Biochemist: Which surface of the target, a DUF2470 domain-containing protein, does this nanobody cover?

Target: MSGSISKNISDRICKHMNEDHIDALLIYAQVYGSVEDASAAQMQAIDNHGMDLNVQVFDGAAVPVRINFDHTLSDAEDAHHTLIEMVKRARQSPRSPHQAMSKSRL

Starting nanobody: EVQLVESGGGLVQPGGSLTLSCAASGSTVRILPAAWYRQAPGKKRELVAGISLLGTLKYMDSVKGRFTISRDNAKNSVYLQMNSLRAEDTAVYYCAATLSGLGARWYWGQGTLVTVSS

Folding the sequences together gives this model.
């Protein structure tokens, strides 16, 4: 498949994210994965449709969380852009612990 | 090497207050999600309070309304304000956190003893 994210590309992205962007992984888990109290997260894989995280809540066991992208990725460059844009959008959202606790869930 | 260092433990009377502090040592390491745990003698370690990267708070039921977790990113520190202390709060309190840097790991401090006794 042309433009497919191969296992080698997925492994490189996962290594980079797990080594250098732990804060981004926590944002993905909390905002897009709906794990409000995510405390640790690792990217296990990424494909053209989404990413697979292992997410831990405090000292609990890590559980798999799938996050789908809003489009099918065309290549690894699109993956990098998409991951950056997801963090940017999550940080632009006005959130606080008190507001999140008091609002109806969507 | 990065260390989480707790302070502020001690002996306090029932109804009293203490503030526990936890700081990360290291040049550019930042505390991300953090939590306080406690372990009384002969008991399992239990989660007391947690704060997520984006500020979501969690408390065990028995401390709600009495304890407050907070994070000061400028001081790279996490606090546990403990009010209305009871004898059953006696334990070693541990700070734990995910830190910016290599690996998605949950780091632990050495613990600080809190004794609530007349």
């Amino acid at each position: 498949m042309s433009g497919s994210i191969s296992k080698n590309i997925s492994d490189r992205i996962c290594k980079h994210m797990n080594e250098d962007h732990i804060d981004a992984l926590l944002i993905y888990a909390q905002v897009y994965g709906s794990v409000e109290d995510a405390s640790a997260a690792q990217m296990q894989a990424i494909d053209n449709h989404g990413m697979d995280l292992n997410v831990q809540v405090f000292d609990g066991a890590a559980v798999p969380v799938r996050i789908n992208f809003d489009h099918t990725l065309s290549d690894a460059e699109d993956a990098h852009h998409t991951l950056i844009e997801m963090v940017k959008r999550a940080r632009q959202s006005p959130r606080s612990p008190h507001q999140a606790m008091s609002k109806s869930r969507l | 090497e990065v260390q989480l260092v707790e302070s502020g433990g001690g002996l306090v009377q029932p109804g009293g207050s203490l503030t526990l502090s936890c700081a990360a040592s290291g040049s550019t390491v930042r505390i991300l999600p953090a939590a306080w745990y406690r372990q009384a003698p002969g008991k399992k370690r239990e989660l007391v309070a947690g704060i997520s990267l984006l500020g979501t708070l969690k408390y065990m039921d028995s401390v709600k309304g009495r304890f407050t977790i907070s994070r000061d990113n400028a001081k790279n520190s996490v606090y546990l304000q403990m009010n209305s202390l009871r004898a059953e709060d006696t334990a070693v309190y541990y700070c734990a956190a995910t830190l910016s840097g290599l690996g998605a790991r949950w780091y632990w401090g050495q613990g600080t003893l809190v004794t609530v006794s007349s």

Structural biologist: It covers a helical face bearing target Ile22, Asp23, Leu26, Ile27 and Gln30, plus neighboring loops and strands with Glu36, Asp37, Ser39, Phe58 and Asp59. The structures and binding changes are all computed, not measured. Numbering is sequential along each chain and follows no antibody scheme.

Biochemist: Should Pro33Glu, in the binder's CDR1, be avoided?

Structural biologist: Yes, predicted binding drops sharply. Pro33 rests against target Leu26 and Ser39, whereas the mutant cannot be placed reliably. Burying a charge beside that leucine is probably costly.

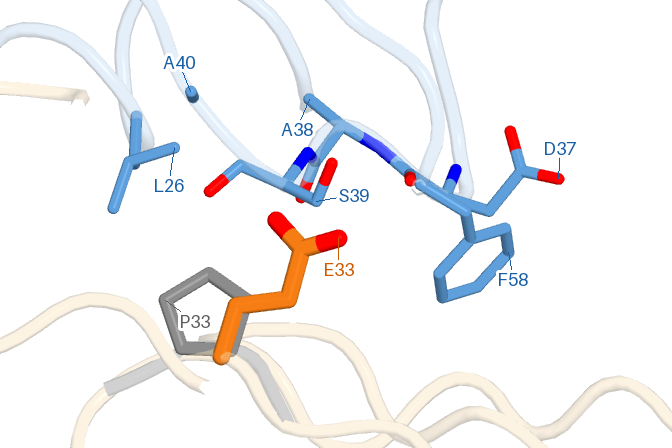
Pro33Glu overlaid on the earlier pose, with the old side chain gray, the new one orange, and target residues including Leu26 and Ser39 blue. Dashes in these pictures mark polar contacts in a single prediction; the text goes by what most predictions agree on, which may be fewer bonds.

Biochemist: Is binding lost with Leu32Gly, Ser52Tyr and Leu53Tyr?

Structural biologist: Yes, modelled binding declines steeply, leaving no dependable complex. Originally, binder Leu32 and Leu53 cover the target helix around Leu26, and Ser52 hydrogen-bonds to target Gln30. Lost nonpolar contact or crowding could be responsible, but no single substitution can be blamed.

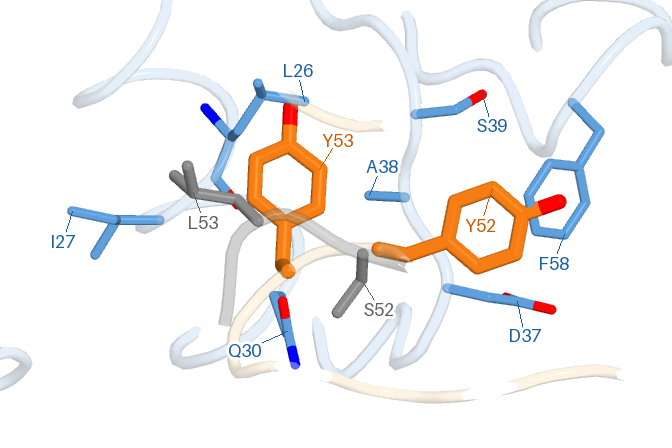
Leu53Tyr and Ser52Tyr overlaid on the earlier pose, with target Leu26, Ile27 and Gln30.

Biochemist: Does the CDR2 mutant with Leu54Asn and Thr56His hold on more tightly?

Structural biologist: Seemingly not; its predicted grip loosens greatly, and its position is uncertain. Leu54 lies against target Gln30, while Thr56 hydrogen-bonds to target Gln30 and Glu36. An amide and a bulky ring may fit poorly there.

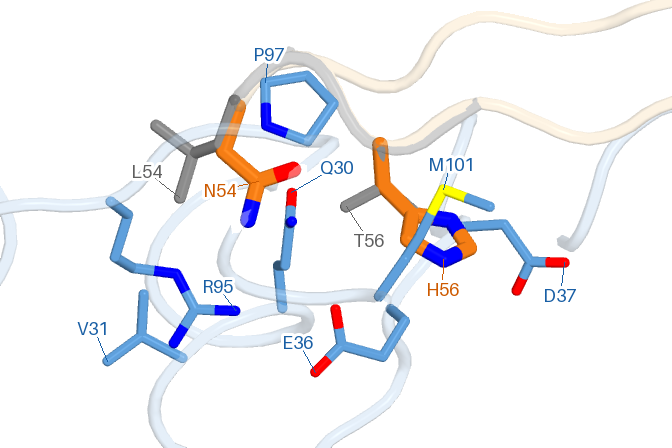
Leu54Asn and Thr56His overlaid on the earlier pose, with target Gln30 and Glu36.

Biochemist: Should Gly50Leu be avoided?

Structural biologist: Yes, computed binding falls heavily, with no convincing arrangement. Gly50 only grazes target Phe58, but its lack of a side chain may leave room for that ring.

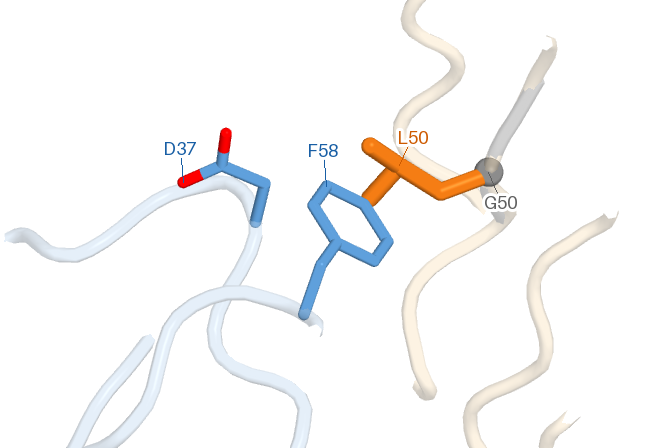
Gly50Leu overlaid on the earlier pose, with target Asp37 and Phe58.

Biochemist: Is binding lost with Pro33Ile and Thr56Ser?

Structural biologist: Yes, predicted binding declines. Isoleucine keeps proline's contacts and adds target Phe58, but serine lacks threonine's hydrogen bonds to target Gln30 and Glu36. Binder Thr98 also loses its bond to the target Ser39 backbone. These losses may outweigh the added packing.

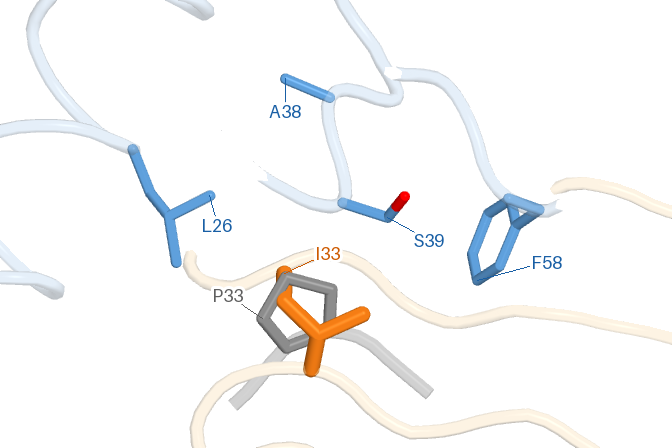
Pro33Ile with target Leu26, Ser39 and Phe58.

Biochemist: Does the Gly55Ile mutant hold on more tightly?

Structural biologist: Seemingly not; its modelled grip loosens. Neither residue makes lasting contact with the target. Binder Arg30 gains a salt bridge to target Asp23, but binder Thr56 loses a hydrogen bond to target Glu36. Perhaps CDR2 needs glycine's backbone freedom.

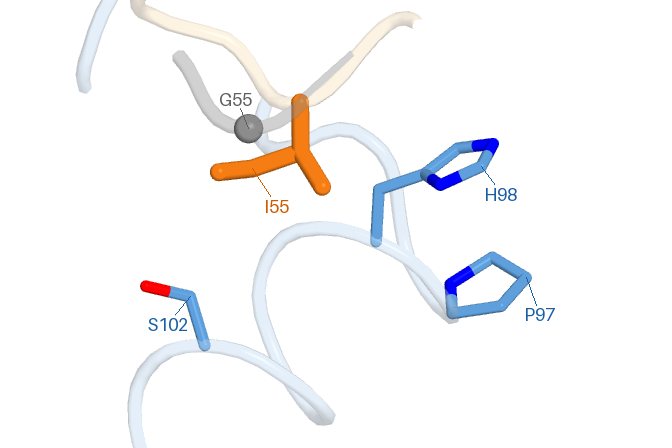
Gly55Ile with target Pro97, His98 and Ser102.

Biochemist: Should Lys58Arg be avoided?

Structural biologist: No, it boosts predicted binding. Arginine retains lysine's salt bridge to target Asp37 and contact with target Phe58, and also packs against that aspartate. Its broad, flat charged group probably suits an acid beside an aromatic ring, although binder Thr56 loses its bond to the target Glu36 backbone. This mutant becomes the working design.

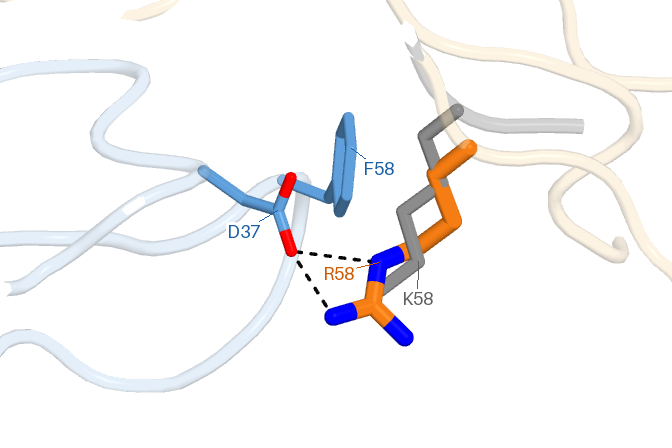
Lys58Arg with target Asp37 and Phe58.

Biochemist: Is binding lost when Trp106Leu is added in CDR3?

Structural biologist: Yes, computed binding declines sharply. Tryptophan lies against target Ser39 and Phe58, while leucine finds no consistent partner. In this setting, the smaller side chain apparently cannot reach them.

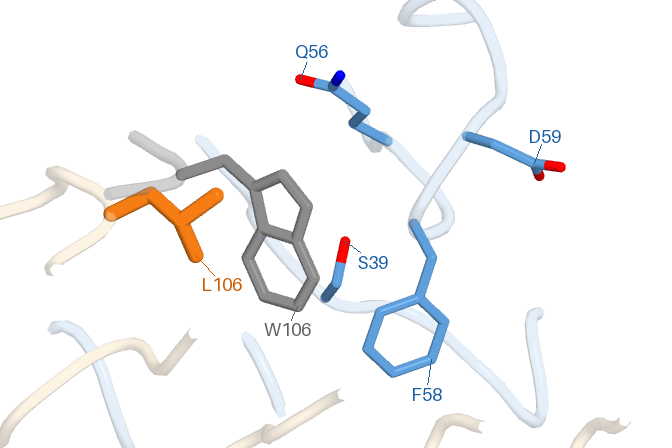
Trp106Leu with target Ser39, Phe58 and Asp59.

Biochemist: Do Leu54Asn and Thr56Val give a tighter hold?

Structural biologist: Seemingly not; the predicted grip is far looser, with no trustworthy placement. Valine mimics threonine's shape but lacks the hydroxyl for bonding to target Gln30, and asparagine replaces the leucine packed against that same residue. Either could matter.

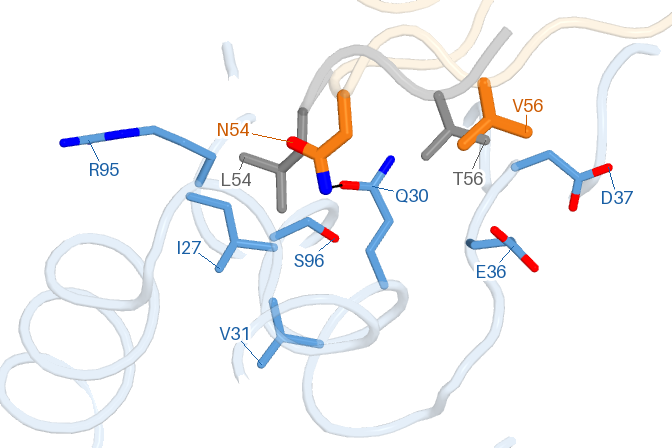
Leu54Asn and Thr56Val with target Gln30, Glu36 and Arg95.

Biochemist: Should Arg30Thr, in CDR1, be avoided?

Structural biologist: Yes, modelled binding drops. Neither residue steadily touches the target. Binder Thr56 loses a hydrogen bond to target Glu36, but the contacts offer no direct explanation.

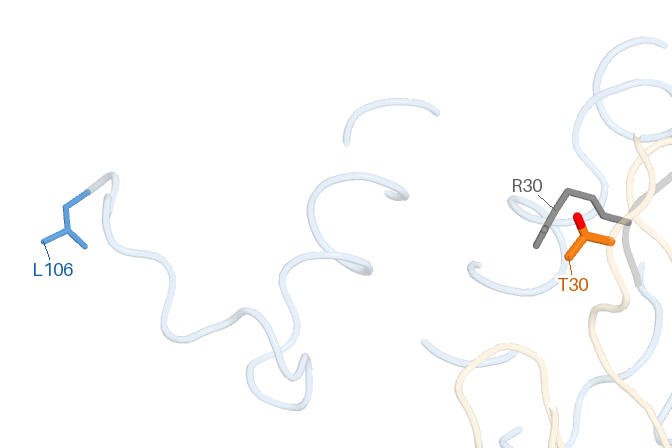
Arg30Thr with the target's Leu106.

Biochemist: Is binding lost with Leu54Gly?

Structural biologist: Yes, predicted binding declines greatly, and the complex is poorly defined. This isolates binder position 54: glycine removes the side chain lying against target Gln30 and may also make CDR2 too flexible.

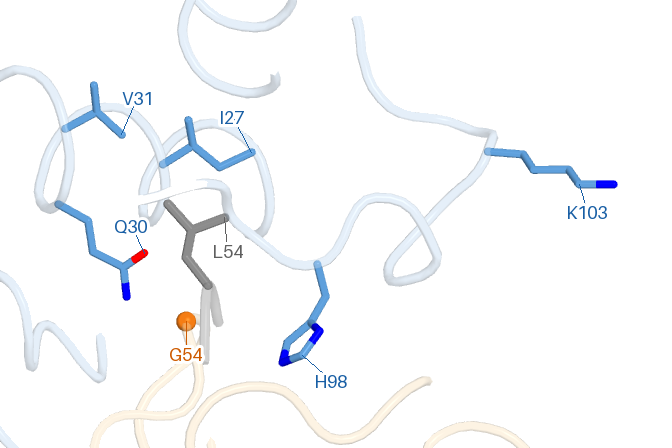
Leu54Gly with target Ile27, Gln30 and Val31.

Biochemist: Does the mutant with Pro33Ala, Leu53Tyr and Trp106Leu hold on more tightly?

Structural biologist: Seemingly yes; computed binding improves, and all three enter the working design. Tyr53 keeps leucine's contacts with target Asp23, Leu26 and Ile27, and its backbone gains a hydrogen bond to target Gln30. Ala33 retains target Ser39 but gives up Leu26, while binder Leu106 only brushes the surface. Binder Tyr37 shifts its hydrogen bond from the backbone of target Asp59 to that of Phe58.

Trp106Leu is harmful alone, and Leu53Tyr appears in an earlier losing combination, so context matters. The interface may settle differently with this trio, but none earns individual credit.

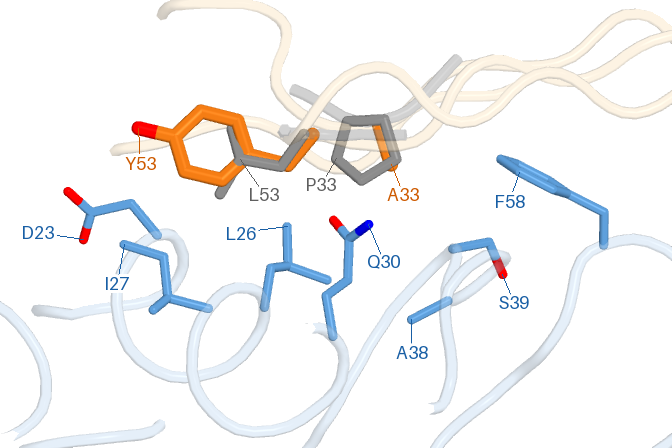
Leu53Tyr and Pro33Ala with target Asp23, Leu26, Gln30 and Ser39.

Biochemist: Should Tyr53Thr with Thr56Ser be avoided?

Structural biologist: Yes, expected binding drops steeply, without a reliable docking position. Threonine is probably too short to cover the target helix as Tyr53 does, and serine lacks a methyl group that may steady Thr56 against target Glu36.

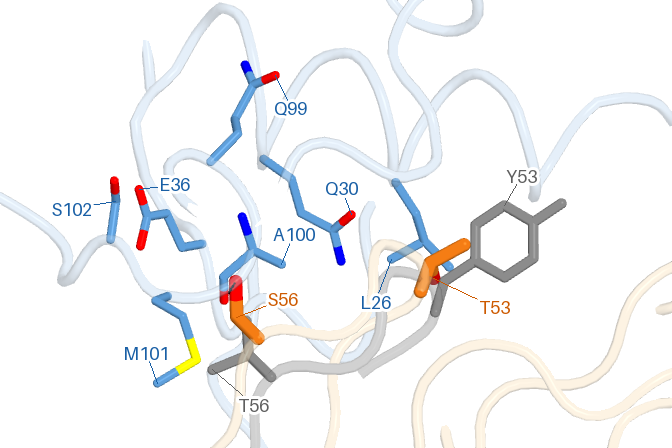
Tyr53Thr and Thr56Ser with target Leu26, Gln30 and Glu36.

Biochemist: Is binding lost with Thr56Gly alone?

Structural biologist: Yes, predicted binding declines. Threonine packs against target Glu36 and hydrogen-bonds to its backbone, whereas glycine hardly reaches it. New contacts elsewhere, including binder Leu54 with target Ile27, apparently cannot compensate.

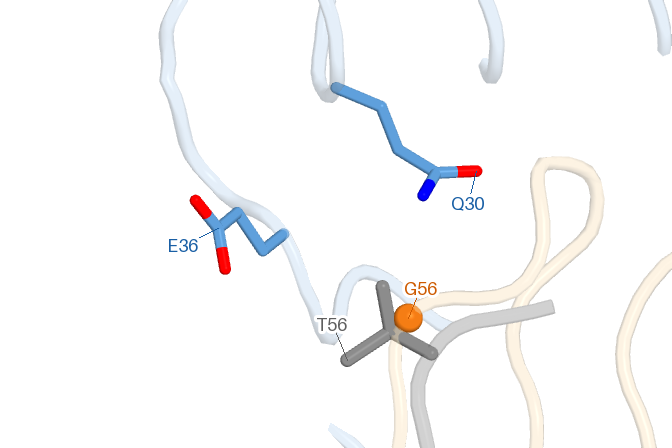
Thr56Gly with target Gln30 and Glu36.

Biochemist: Does the CDR3 mutant with Thr98Ser and Ser100Leu hold on more tightly?

Structural biologist: Seemingly yes; modelled binding strengthens, and both join the working design. Ser98 gives up threonine's contact with target Leu26 but preserves the hydrogen bond to the target Ser39 backbone. Leu100 reaches target Asp23, where serine had no stable partner, and binder Leu106 settles against target Ser39. Broader packing may explain the gain, though the two substitutions aren't separated.

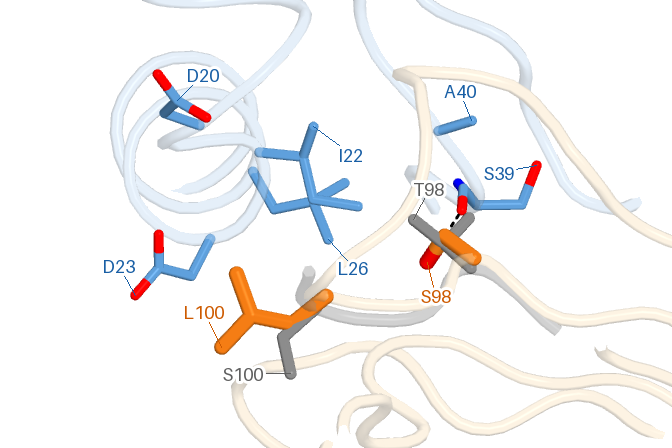
Thr98Ser and Ser100Leu with target Asp23, Leu26 and Ser39.

Biochemist: Should Leu54Tyr with Leu99Asp be avoided?

Structural biologist: Yes, predicted binding drops severely, and no clear binding mode emerges. In the working design, Leu54 fits against target Gln30 and Arg95, and Leu99 skims target Ile22. Tyrosine might crowd the first site, while aspartate would bring charge near a nonpolar side chain.

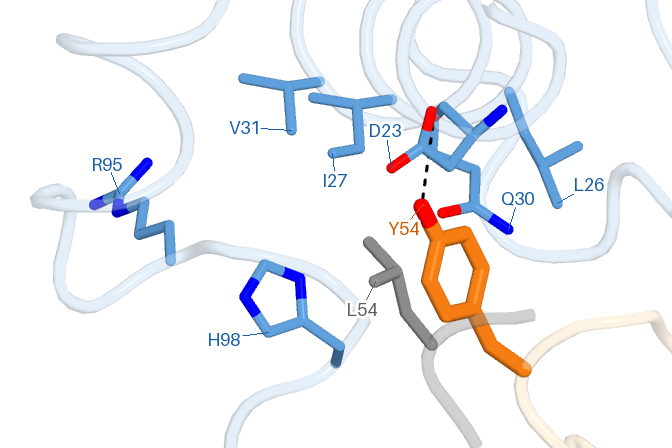
Leu54Tyr with target Ile27, Gln30 and Arg95.

Biochemist: Is binding lost with Ile51Val?

Structural biologist: No, it's predicted to be about the same. Both residues make only glancing contact with target Phe58, so trimming one carbon probably changes little. The working design keeps Ile51.

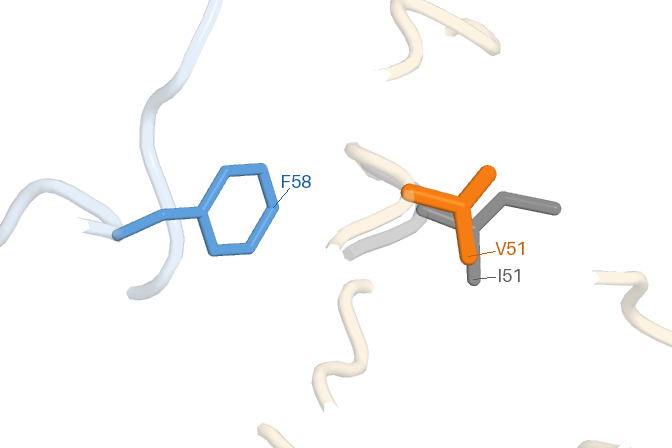
Ile51Val with target Phe58.

Biochemist: Do Ser52Ile, Leu100Asn and Leu106Gln tighten the hold?

Structural biologist: Seemingly not; the computed grip loosens drastically, and the orientation is unresolved. Isoleucine cannot reproduce Ser52's hydrogen bond to target Gln30, and polar amides replace the leucines touching target Asp23 and Ser39. Any of these could contribute.

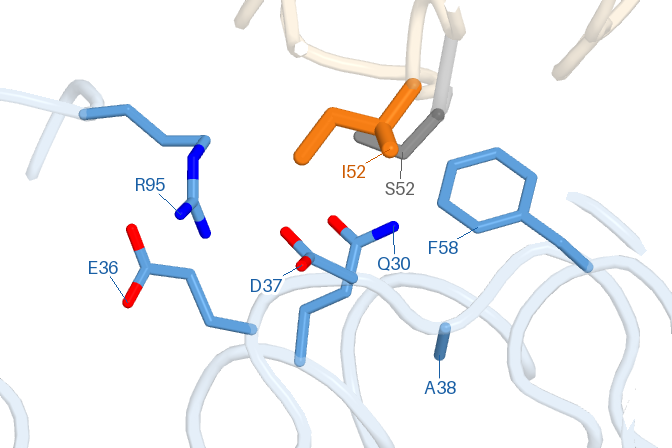
Ser52Ile with target Gln30, Glu36 and Phe58.

Biochemist: Should Leu102Arg with Ala104Ser be avoided?

Structural biologist: Yes, predicted binding drops. Leu102 lightly touches target Glu19 and Ile22, while arginine finds no lasting partner. Ser104 preserves alanine's backbone bonds to target Asn18 and Gln42 and its packing, adding contact with Gln42. These small differences don't clearly explain the loss.

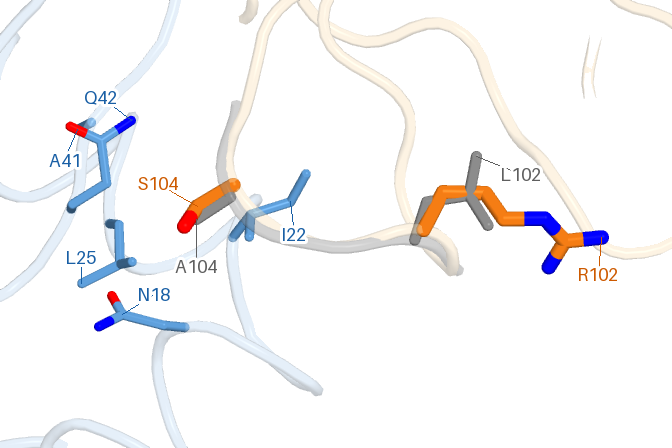
Ala104Ser and Leu102Arg with target Asn18, Ile22 and Gln42.

Biochemist: Which design comes out best overall?

Structural biologist: The one carrying Pro33Ala, Leu53Tyr, Lys58Arg, Thr98Ser, Ser100Leu and Trp106Leu. It is predicted to bind far better than the starting nanobody, with a confidently modelled interface.

Final nanobody: EVQLVESGGGLVQPGGSLTLSCAASGSTVRILAAAWYRQAPGKKRELVAGISYLGTLRYMDSVKGRFTISRDNAKNSVYLQMNSLRAEDTAVYYCAASLLGLGARLYWGQGTLVTVSS

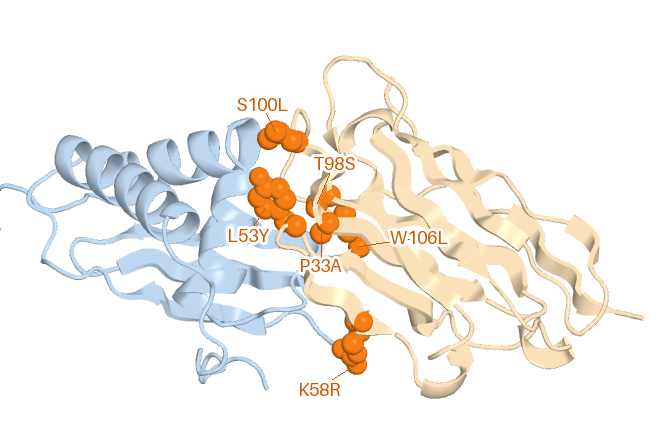
The final complex, with the target pale blue, the binder pale orange and the substituted side chains as orange spheres.

Biochemist: So what does this target want from a binder?

Structural biologist: The predictions favor a CDR2 fitted closely around target Gln30: a small hydrogen-bonding serine at binder position 52, a large side chain such as tyrosine at 53 to cover the helix, and leucine at 54. Threonine at binder position 56 suits target Glu36, and arginine at 58 pairs with target Asp37. Positions 54, 56 and 58 have support from single substitutions, while 52 and 53 are judged only from combinations.

Around that core, binder Leu32 and Leu100 lie against the helix, binder Ala35 and Leu47 offer nonpolar surfaces to target Phe58, and binder Tyr37, Ser98 and Ala104 hydrogen-bond to the target backbone.

In the binder, the predictions argue against bulk at Gly50 or Gly55, glutamate at 33, threonine at 30, and stripping the side chains from 54 or 56. They disfavor shrinking Trp106 to leucine on its own, but accept it alongside Ala33 and Tyr53.